A site that mixes charged side chains with nonpolar patches poses a chemical problem: a binder must cover the nonpolar surface without leaving nearby charges cut off from water and unpaired. The site examined here, on a DUF6968 domain-containing protein from Alphaproteobacteria, spanned helices, strands and loops. All structures and changes in binding described below were computed, not measured.

Target sequence: MIVAQRILMLRLQATEIAVPISLHAPVEGDRCWECSFTIGWPEGERAAIVRGFDGVQALYLAMQRISVELYGSAHHAAGKLRWGKPGDGYGFPMAKAGYQDLVGEDRIAQVPD

Starting minibinder, 63 residues: RMTKAEIKKELRKIVKDAKAAGKTSDEILDAAFSYLEAIAFAGKTTFEAGMQFGSFILRLVKQ

A model of the two together, with the target as the first chain:
């Protein structure tokens, strides 16, 4: 069950397409909780499962995993991926060790002064 | 508990072996994060501490 979705836009040659990001409800697994996500890349849907101690942690870590994968994508590197204004990041939390990768509004919102 | 240096060493090996085996970037990412989850299960780290290696893994995959 999808509990949250964010739609990014990806600039192609002559158009923009939607890239939906879906978070699914955390579920209890074997001695942990699991939260899956999808990223609807045009070259193929990315799906993965993120595990945590409880449902809250699994969900939070899944959002951090999404942030890592967006910033690590070729589409981000090419400057073609946006949520709202290009260069303003994507609004997903980044783990502290990745703060130097953040751009625009993501950096302003997450990196302490 | 494993140190950050020990974990990075194992992640480098995992990424190197997966590239040599012709794995896709997604398969390599899954292998690296699965390793971090496995050592969290074993009590050698935590799930939260494992996520700190995300950017490191992505840099290894891009190399």
């Amino acid at each position: 069950m999808i509990v949250a979705q964010r739609i990014l836009m990806l600039r192609l040659q002559a158009t923009e397409i939607a890239v939906p990001i879906s978070l699914h409800a955390p579920v209890e697994g074997d001695r942990c909780w699991e939260c899956s996500f999808t990223i609807g890349w045009p070259e193929g849907e990315r799906a993965a499962i993120v595990r945590g101690f409880d449902g809250v942690q699994a969900l939070y870590l899944a959002m951090q995993r999404i942030s890592v994968e967006l910033y690590g994508s070729a589409h981000h590197a090419a400057g073609k991926l946006r949520w709202g204004k290009p260069g303003d990041g994507y609004g997903f939390p980044m783990a502290k060790a990745g703060y130097q990768d953040l751009v625009g509004e993501d950096r302003i919102a997450q990196v302490p002064d | 508990r494993m140190t950050k240096a020990e974990i990075k060493k194992e992640l480098r090996k995992i990424v190197k072996d997966a590239k040599a085996a012709g794995k896709t970037s997604d398969e390599i990412l899954d292998a690296a994060f699965s390793y971090l989850e496995a050592i969290a299960f074993a009590g050698k780290t935590t799930f939260e501490a494992g996520m700190q290696f995300g950017s490191f893994i992505l840099r290894l995959v891009k190399q």

All substitutions were in the binder. Each variant was built from and compared with the incumbent, the best design up to that point.

## Position 29

Leucine 29, which lay in helix 2 and grazed target Arg46, Arg65 and Glu69, was changed to lysine. In predicted binding, the advantage went to the variant by a wide margin, and it became the incumbent. The lysine packed against target Glu69 and formed a salt bridge with it, which apparently outweighed repulsion from nearby Arg46.

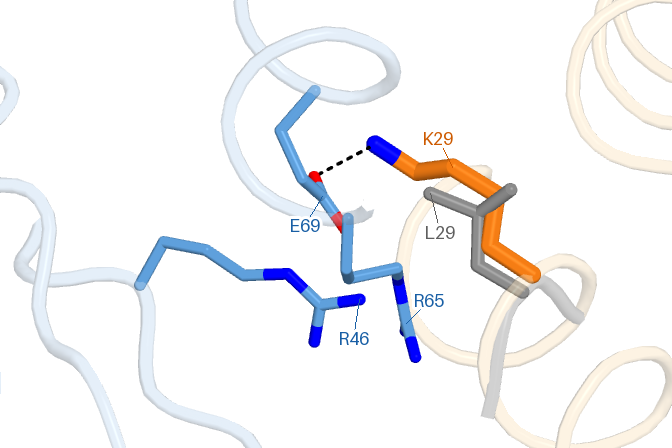
Leucine 29 to lysine beside target Arg46, Arg65 and Glu69, with the old side chain gray, the new one orange and target residues blue. These views use one predicted model apiece and draw its polar contacts as dashes; the text follows the consensus of the predictions, so the two can differ.

## Positions 29 and 47

Lysine 29 to glutamate replaced the partner of target Glu69, while phenylalanine 47 to tryptophan enlarged a helix 3 ring resting on target Cys32, Arg51, Gly52 and Phe53. Predicted binding strength shrank sharply. Tryptophan kept those contacts and added target Gln57. Glutamate paired with target Arg46 but faced the like charge of Glu69, a plausible cost.

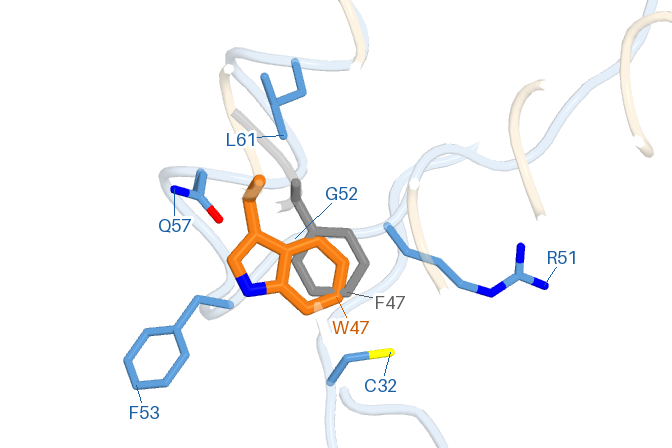
Phenylalanine 47 to tryptophan near target Cys32, Arg51, Phe53 and Gln57.

## Positions 47 and 52

Phenylalanine 47 to leucine removed the same ring, and glutamine 52 to tryptophan replaced a helix 3 residue hydrogen-bonded to the backbone of target Lys96 and Ala97. The prediction was greatly reduced binding. Leucine traded target Cys32 and Arg51 for Gln57, and tryptophan lost both hydrogen bonds, perhaps the larger penalty.

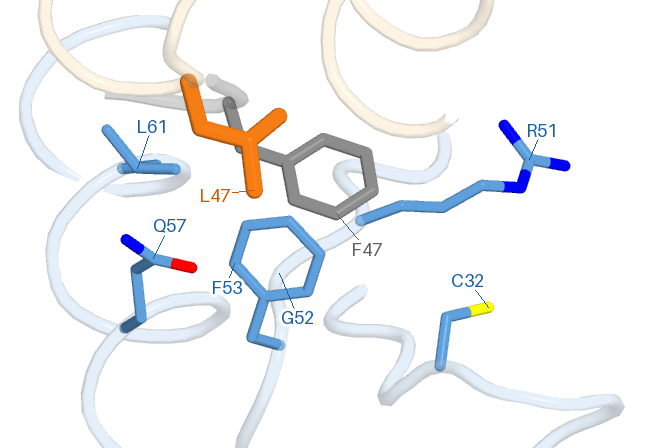
Phenylalanine 47 to leucine near target Gly52, Phe53 and Gln57.

## Positions 41 and 58

Phenylalanine 41 (helix 2, against target Cys32) was changed to glutamate, and leucine 58 (helix 3, against target Val68 and Gly72) to alanine. The pair improved predicted binding and was carried forward. Both new residues only skimmed the target, so the contacts did not explain the gain.

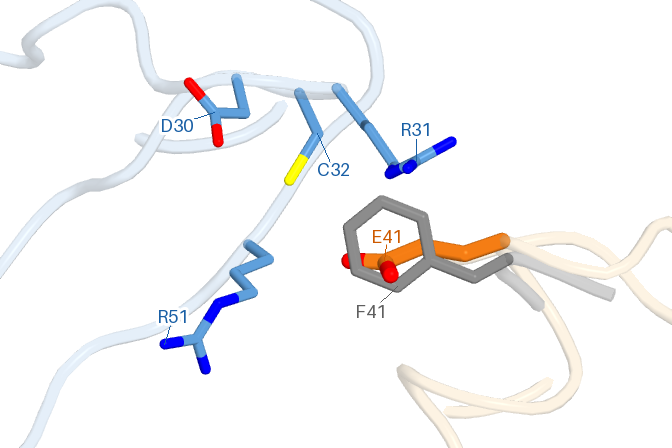
Phenylalanine 41 to glutamate near target Arg31, Cys32 and Arg51.

## Positions 30, 33 and 51

This variant combined aspartate 30 to asparagine, phenylalanine 33 to tyrosine and methionine 51 to isoleucine. From helix 2, the aspartate had bridged target Arg46 and Arg65, and the phenylalanine had rested on Arg65. From helix 3, the methionine had contacted target Leu61, Gln64 and Arg65.

The computed advantage lay heavily with the incumbent. Tyrosine kept its contact, but asparagine offered only a hydrogen bond to target Arg46, and isoleucine touched Gln64 and Ala95. Binder Asp26 also lost its salt bridge. Poorer charge pairing and altered packing may both have contributed.

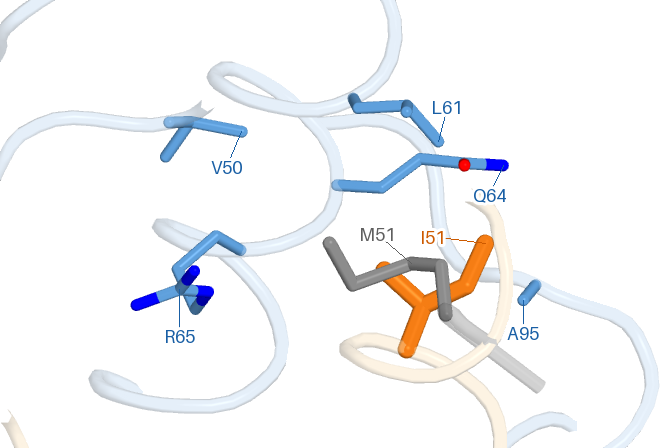
Methionine 51 to isoleucine near target Leu61, Gln64, Arg65 and Ala95.

## Positions 26 and 30

Aspartate 26 to glutamine and aspartate 30 to tyrosine removed both helix 2 acids paired with target Arg46. Expected binding strength fell steeply. The variant could not be placed reliably on the target, so lost charge pairing was only a possible explanation.

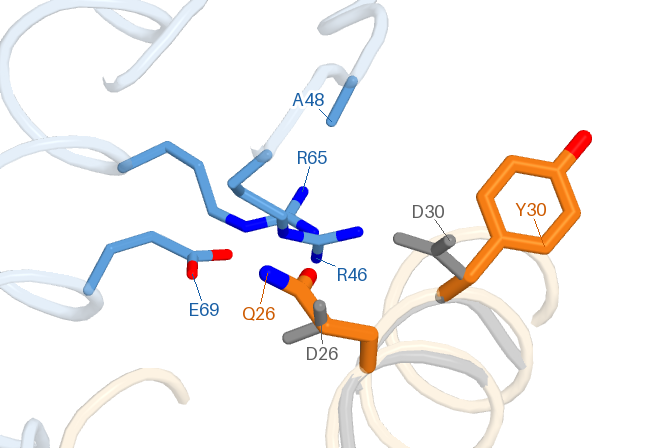
Aspartate 26 to glutamine and aspartate 30 to tyrosine, overlaid on the earlier design's pose near target Arg46 and Arg65.

## Position 47

Phenylalanine 47, whose contacts included target Cys32 and Arg51, was changed to proline. The prediction was essentially unchanged binding, and the incumbent stayed. Proline touched only target Phe53 and Gln57, suggesting that the aromatic ring was dispensable.

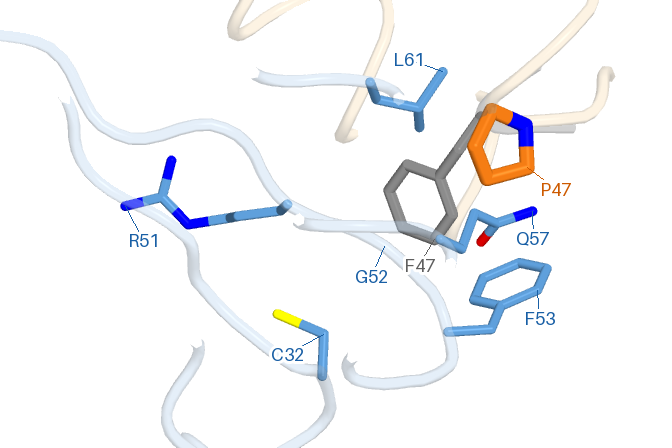
Phenylalanine 47 to proline near target Cys32, Arg51, Phe53 and Gln57.

## Positions 33 and 58

Phenylalanine 33 to glutamate removed the ring on target Arg65, and alanine 58 to glutamine lengthened a residue grazing target Val68 and Gly72. The pair severely weakened predicted binding. No dependable bound structure emerged, leaving the cause unresolved.

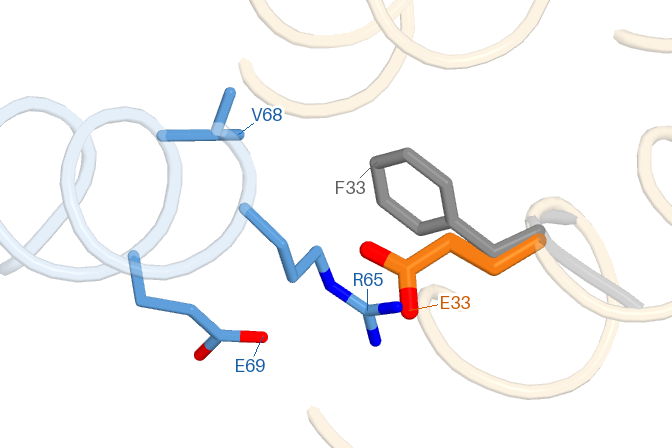
Phenylalanine 33 to glutamate, overlaid on the earlier design's pose near target Arg65, Val68 and Glu69.

## Positions 26, 47 and 52

Aspartate 26 to asparagine, phenylalanine 47 to leucine and glutamine 52 to aspartate altered residues facing target Arg46, the Phe53 patch and Ala97, respectively. The predicted advantage went to the incumbent. The new aspartate preserved the backbone hydrogen bonds, whereas leucine kept only target Gly52 and asparagine lost the salt bridge. Since position 47 had tolerated proline, the missing charge seemed a likelier cause.

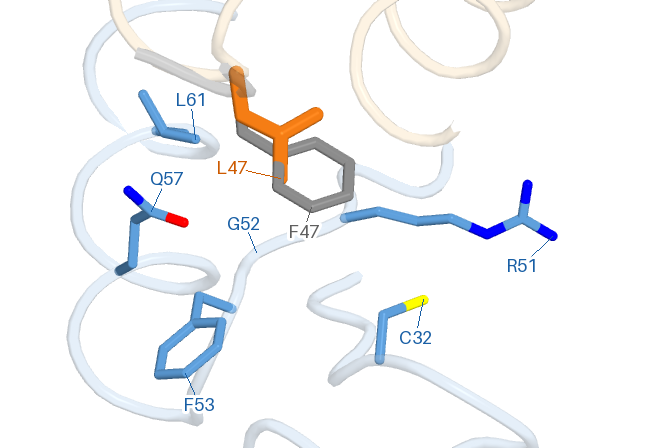
Phenylalanine 47 to leucine near target Cys32, Arg51, Gly52 and Phe53.

## Positions 52, 55 and 62

Along helix 3, glutamine 52 to tryptophan accompanied serine 55 to tyrosine and lysine 62 to tyrosine. The old residues had engaged the target's Lys96 and Ala97 backbone, Asp101 and Gly72, respectively. Modelled binding strength dropped greatly.

Both tyrosines kept their predecessors' partners, binder Tyr55 added target Met94 and Gly98, and binder Arg59 gained a salt bridge to target Asp101. Tryptophan again forfeited the backbone hydrogen bonds, which may have outweighed these additions.

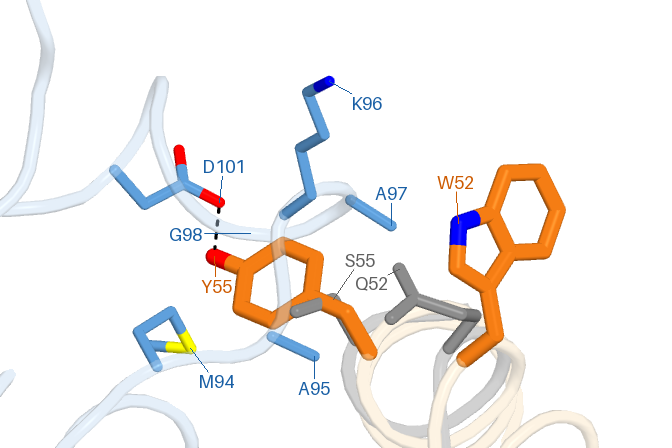
Serine 55 to tyrosine and glutamine 52 to tryptophan near target Met94, Lys96, Ala97 and Asp101.

## Positions 4, 41 and 55

Lysine 4 (helix 1, without steady contact) was changed to glutamate, glutamate 41 (grazing target Cys32 and Arg51) to asparagine, and serine 55 (hydrogen-bonded to target Asp101) to methionine. The prediction was enhanced binding, and all three were carried forward.

Methionine packed against target Val68, Tyr71, Met94 and Asp101, and binder Arg59 paired with that aspartate. The other new residues made little or no contact. A flexible nonpolar chain plausibly suited this largely hydrophobic patch, although its effect was not isolated.

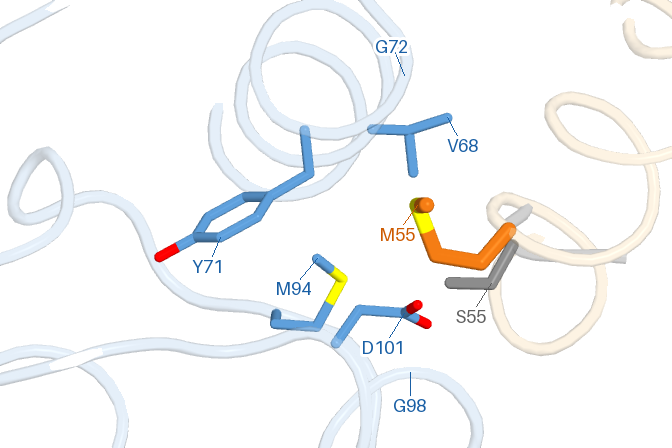
Serine 55 to methionine near target Val68, Tyr71, Met94 and Asp101.

## Positions 30, 48 and 52

Aspartate 30 to asparagine and glutamine 52 to arginine altered the links to the target's arginine pair and backbone. With them came glutamate 48 to aspartate, at a helix 3 position brushing target Gln57 and Leu61. Together they weakened predicted binding. Position 48 stayed peripheral, so the lost salt bridges at 30 and hydrogen bonds at 52 were the likelier causes.

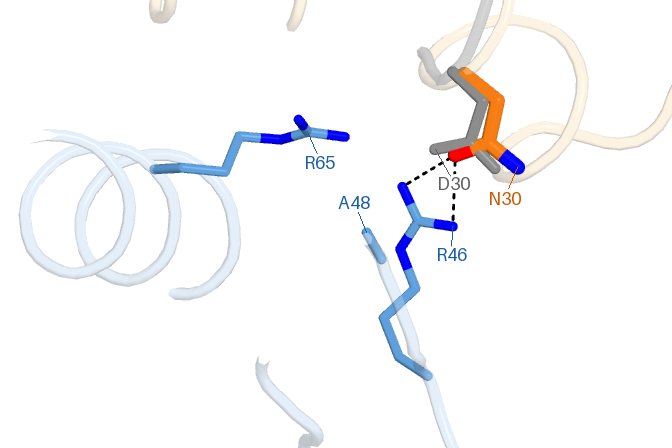
Aspartate 30 to asparagine near target Arg46, Ala48 and Arg65.

## Position 33

Phenylalanine 33, lying against target Arg65, was changed to arginine. The incumbent held a large predicted advantage. The arginine sat near the positive charges of target Arg46 and Arg65 and paired with Glu69, which lost its bridge to binder Lys29. Repulsion and competition probably made it a poor substitute for a neutral ring.

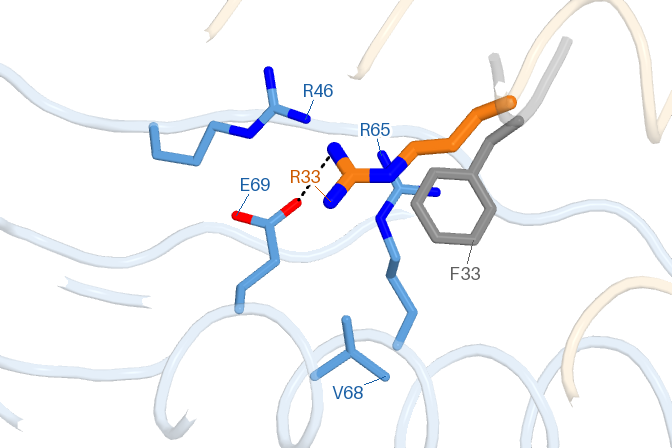
Phenylalanine 33 to arginine near target Arg46, Arg65 and Glu69.

## Positions 37 and 59

Glutamate 37, which bound both the side chain and backbone of target Arg51 from helix 2, was changed to lysine. Arginine 59, paired with target Asp101, was changed to proline. Computed binding strength shrank drastically. Lysine set a like charge against target Arg51, while proline lost the salt bridge and may have distorted helix 3. Either could have been responsible.

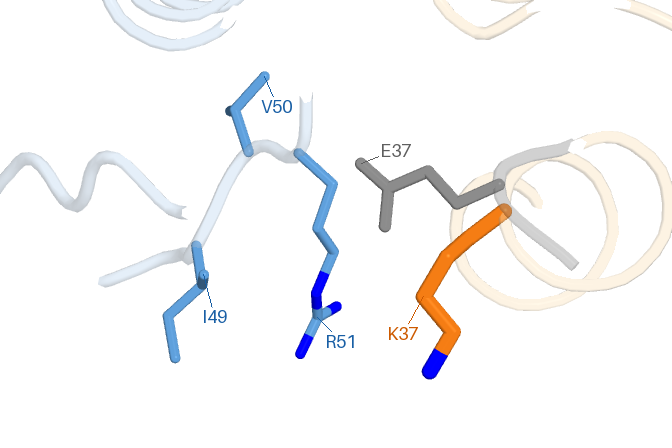
Glutamate 37 to lysine near target Ile49, Val50 and Arg51.

## Position 59

Arginine 59 to asparagine changed only the salt-bridge partner of target Asp101. The prediction was little difference in binding, and the incumbent remained. Asparagine made no lasting contact, implying that the bridge contributed little and that its loss alone had not caused the preceding decline.

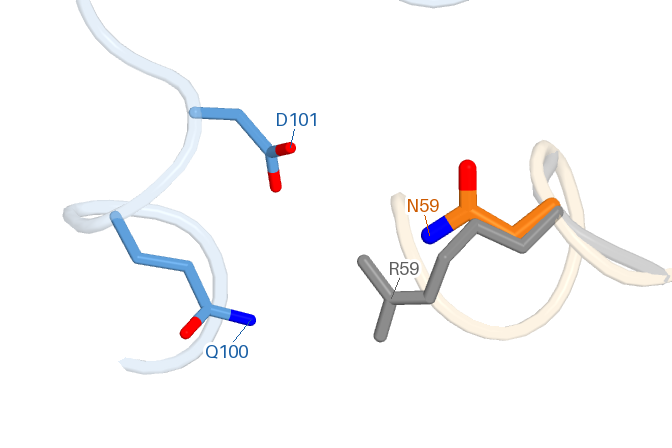
Arginine 59 to asparagine near target Gln100 and Asp101.

## Positions 1, 47 and 49

Phenylalanine 47 to tyrosine, on the target's Phe53 patch, accompanied arginine 1 to serine and alanine 49 to glutamate, at loop and helix 3 positions lacking steady contacts. The substitutions had no appreciable effect on predicted binding and were not retained. Tyrosine reproduced the old ring's contacts and the others stayed clear of the target, consistent with the tie.

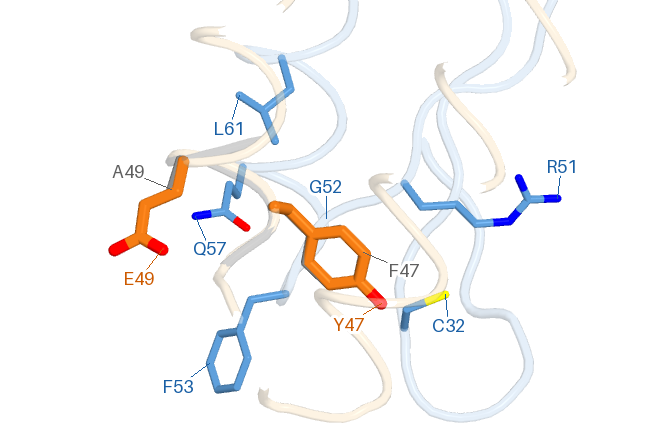
Phenylalanine 47 to tyrosine and alanine 49 to glutamate, shown with target Cys32, Arg51 and Phe53.

## Positions 29 and 48

Lysine 29, paired with target Glu69, was changed to glutamate, and glutamate 48, brushing target Gln57 and Leu61, to phenylalanine. The predicted comparison strongly favored the incumbent. Phenylalanine packed against target Gln57, Tyr60 and Leu61, and the new glutamate bridged target Arg46 and Arg65 but pressed against Glu69. Both variants with an acid at 29 fared much worse, pointing to that repulsion without isolating it.

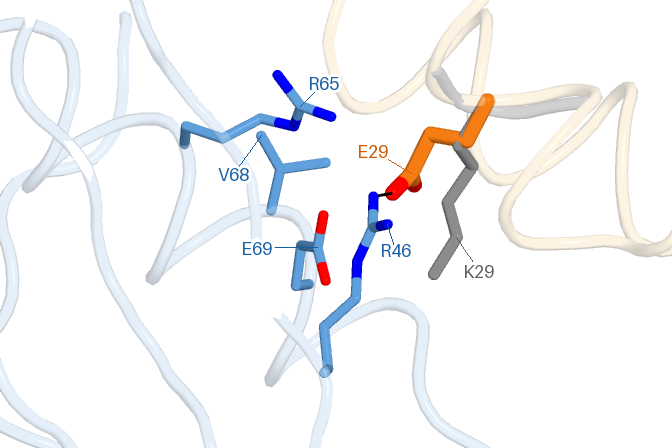
Lysine 29 to glutamate near target Arg46, Arg65 and Glu69.

## What the predictions favored

The best design carried leucine 29 to lysine, leucine 58 to alanine, lysine 4 to glutamate, serine 55 to methionine and, by way of glutamate, phenylalanine 41 to asparagine. It was predicted to bind far better than the start, with a confidently modelled interface.

Best sequence: RMTEAEIKKELRKIVKDAKAAGKTSDEIKDAAFSYLEAIANAGKTTFEAGMQFGMFIARLVKQ

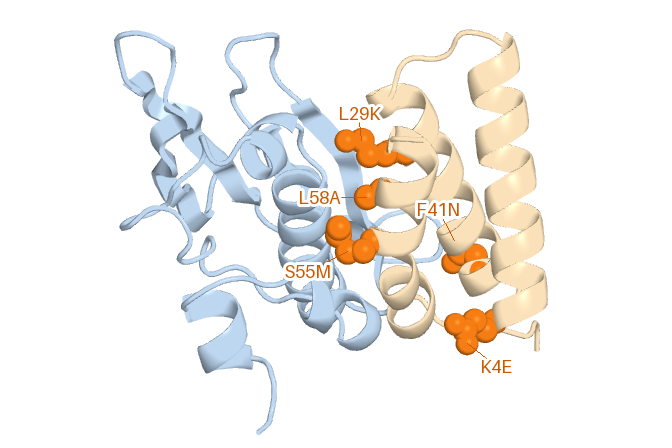
The whole final complex, with the target pale blue, the binder pale orange and side chains differing from the start as orange spheres.

On binder helix 2, the predictions favored matched charges: acids at 26, 30 and 37 facing target Arg46, Arg65 and Arg51, lysine at 29 facing target Glu69, and a neutral phenylalanine at 33 against target Arg65. Single substitutions supported the choices at 29 and 33, whereas evidence for the acids came from combinations.

On helix 3, the favored combinations had methionines at 51 and 55 for packing, and at 52 a modest polar side chain able to hydrogen-bond to the target backbone. Position 47 tolerated proline or tyrosine, 59 did not need its charge, and neither 41 nor 58 needed a large hydrophobic residue. The predictions argued against an acid at 29, a charge at 33, neutralizing or reversing the helix 2 acids, and tryptophan or arginine at 52.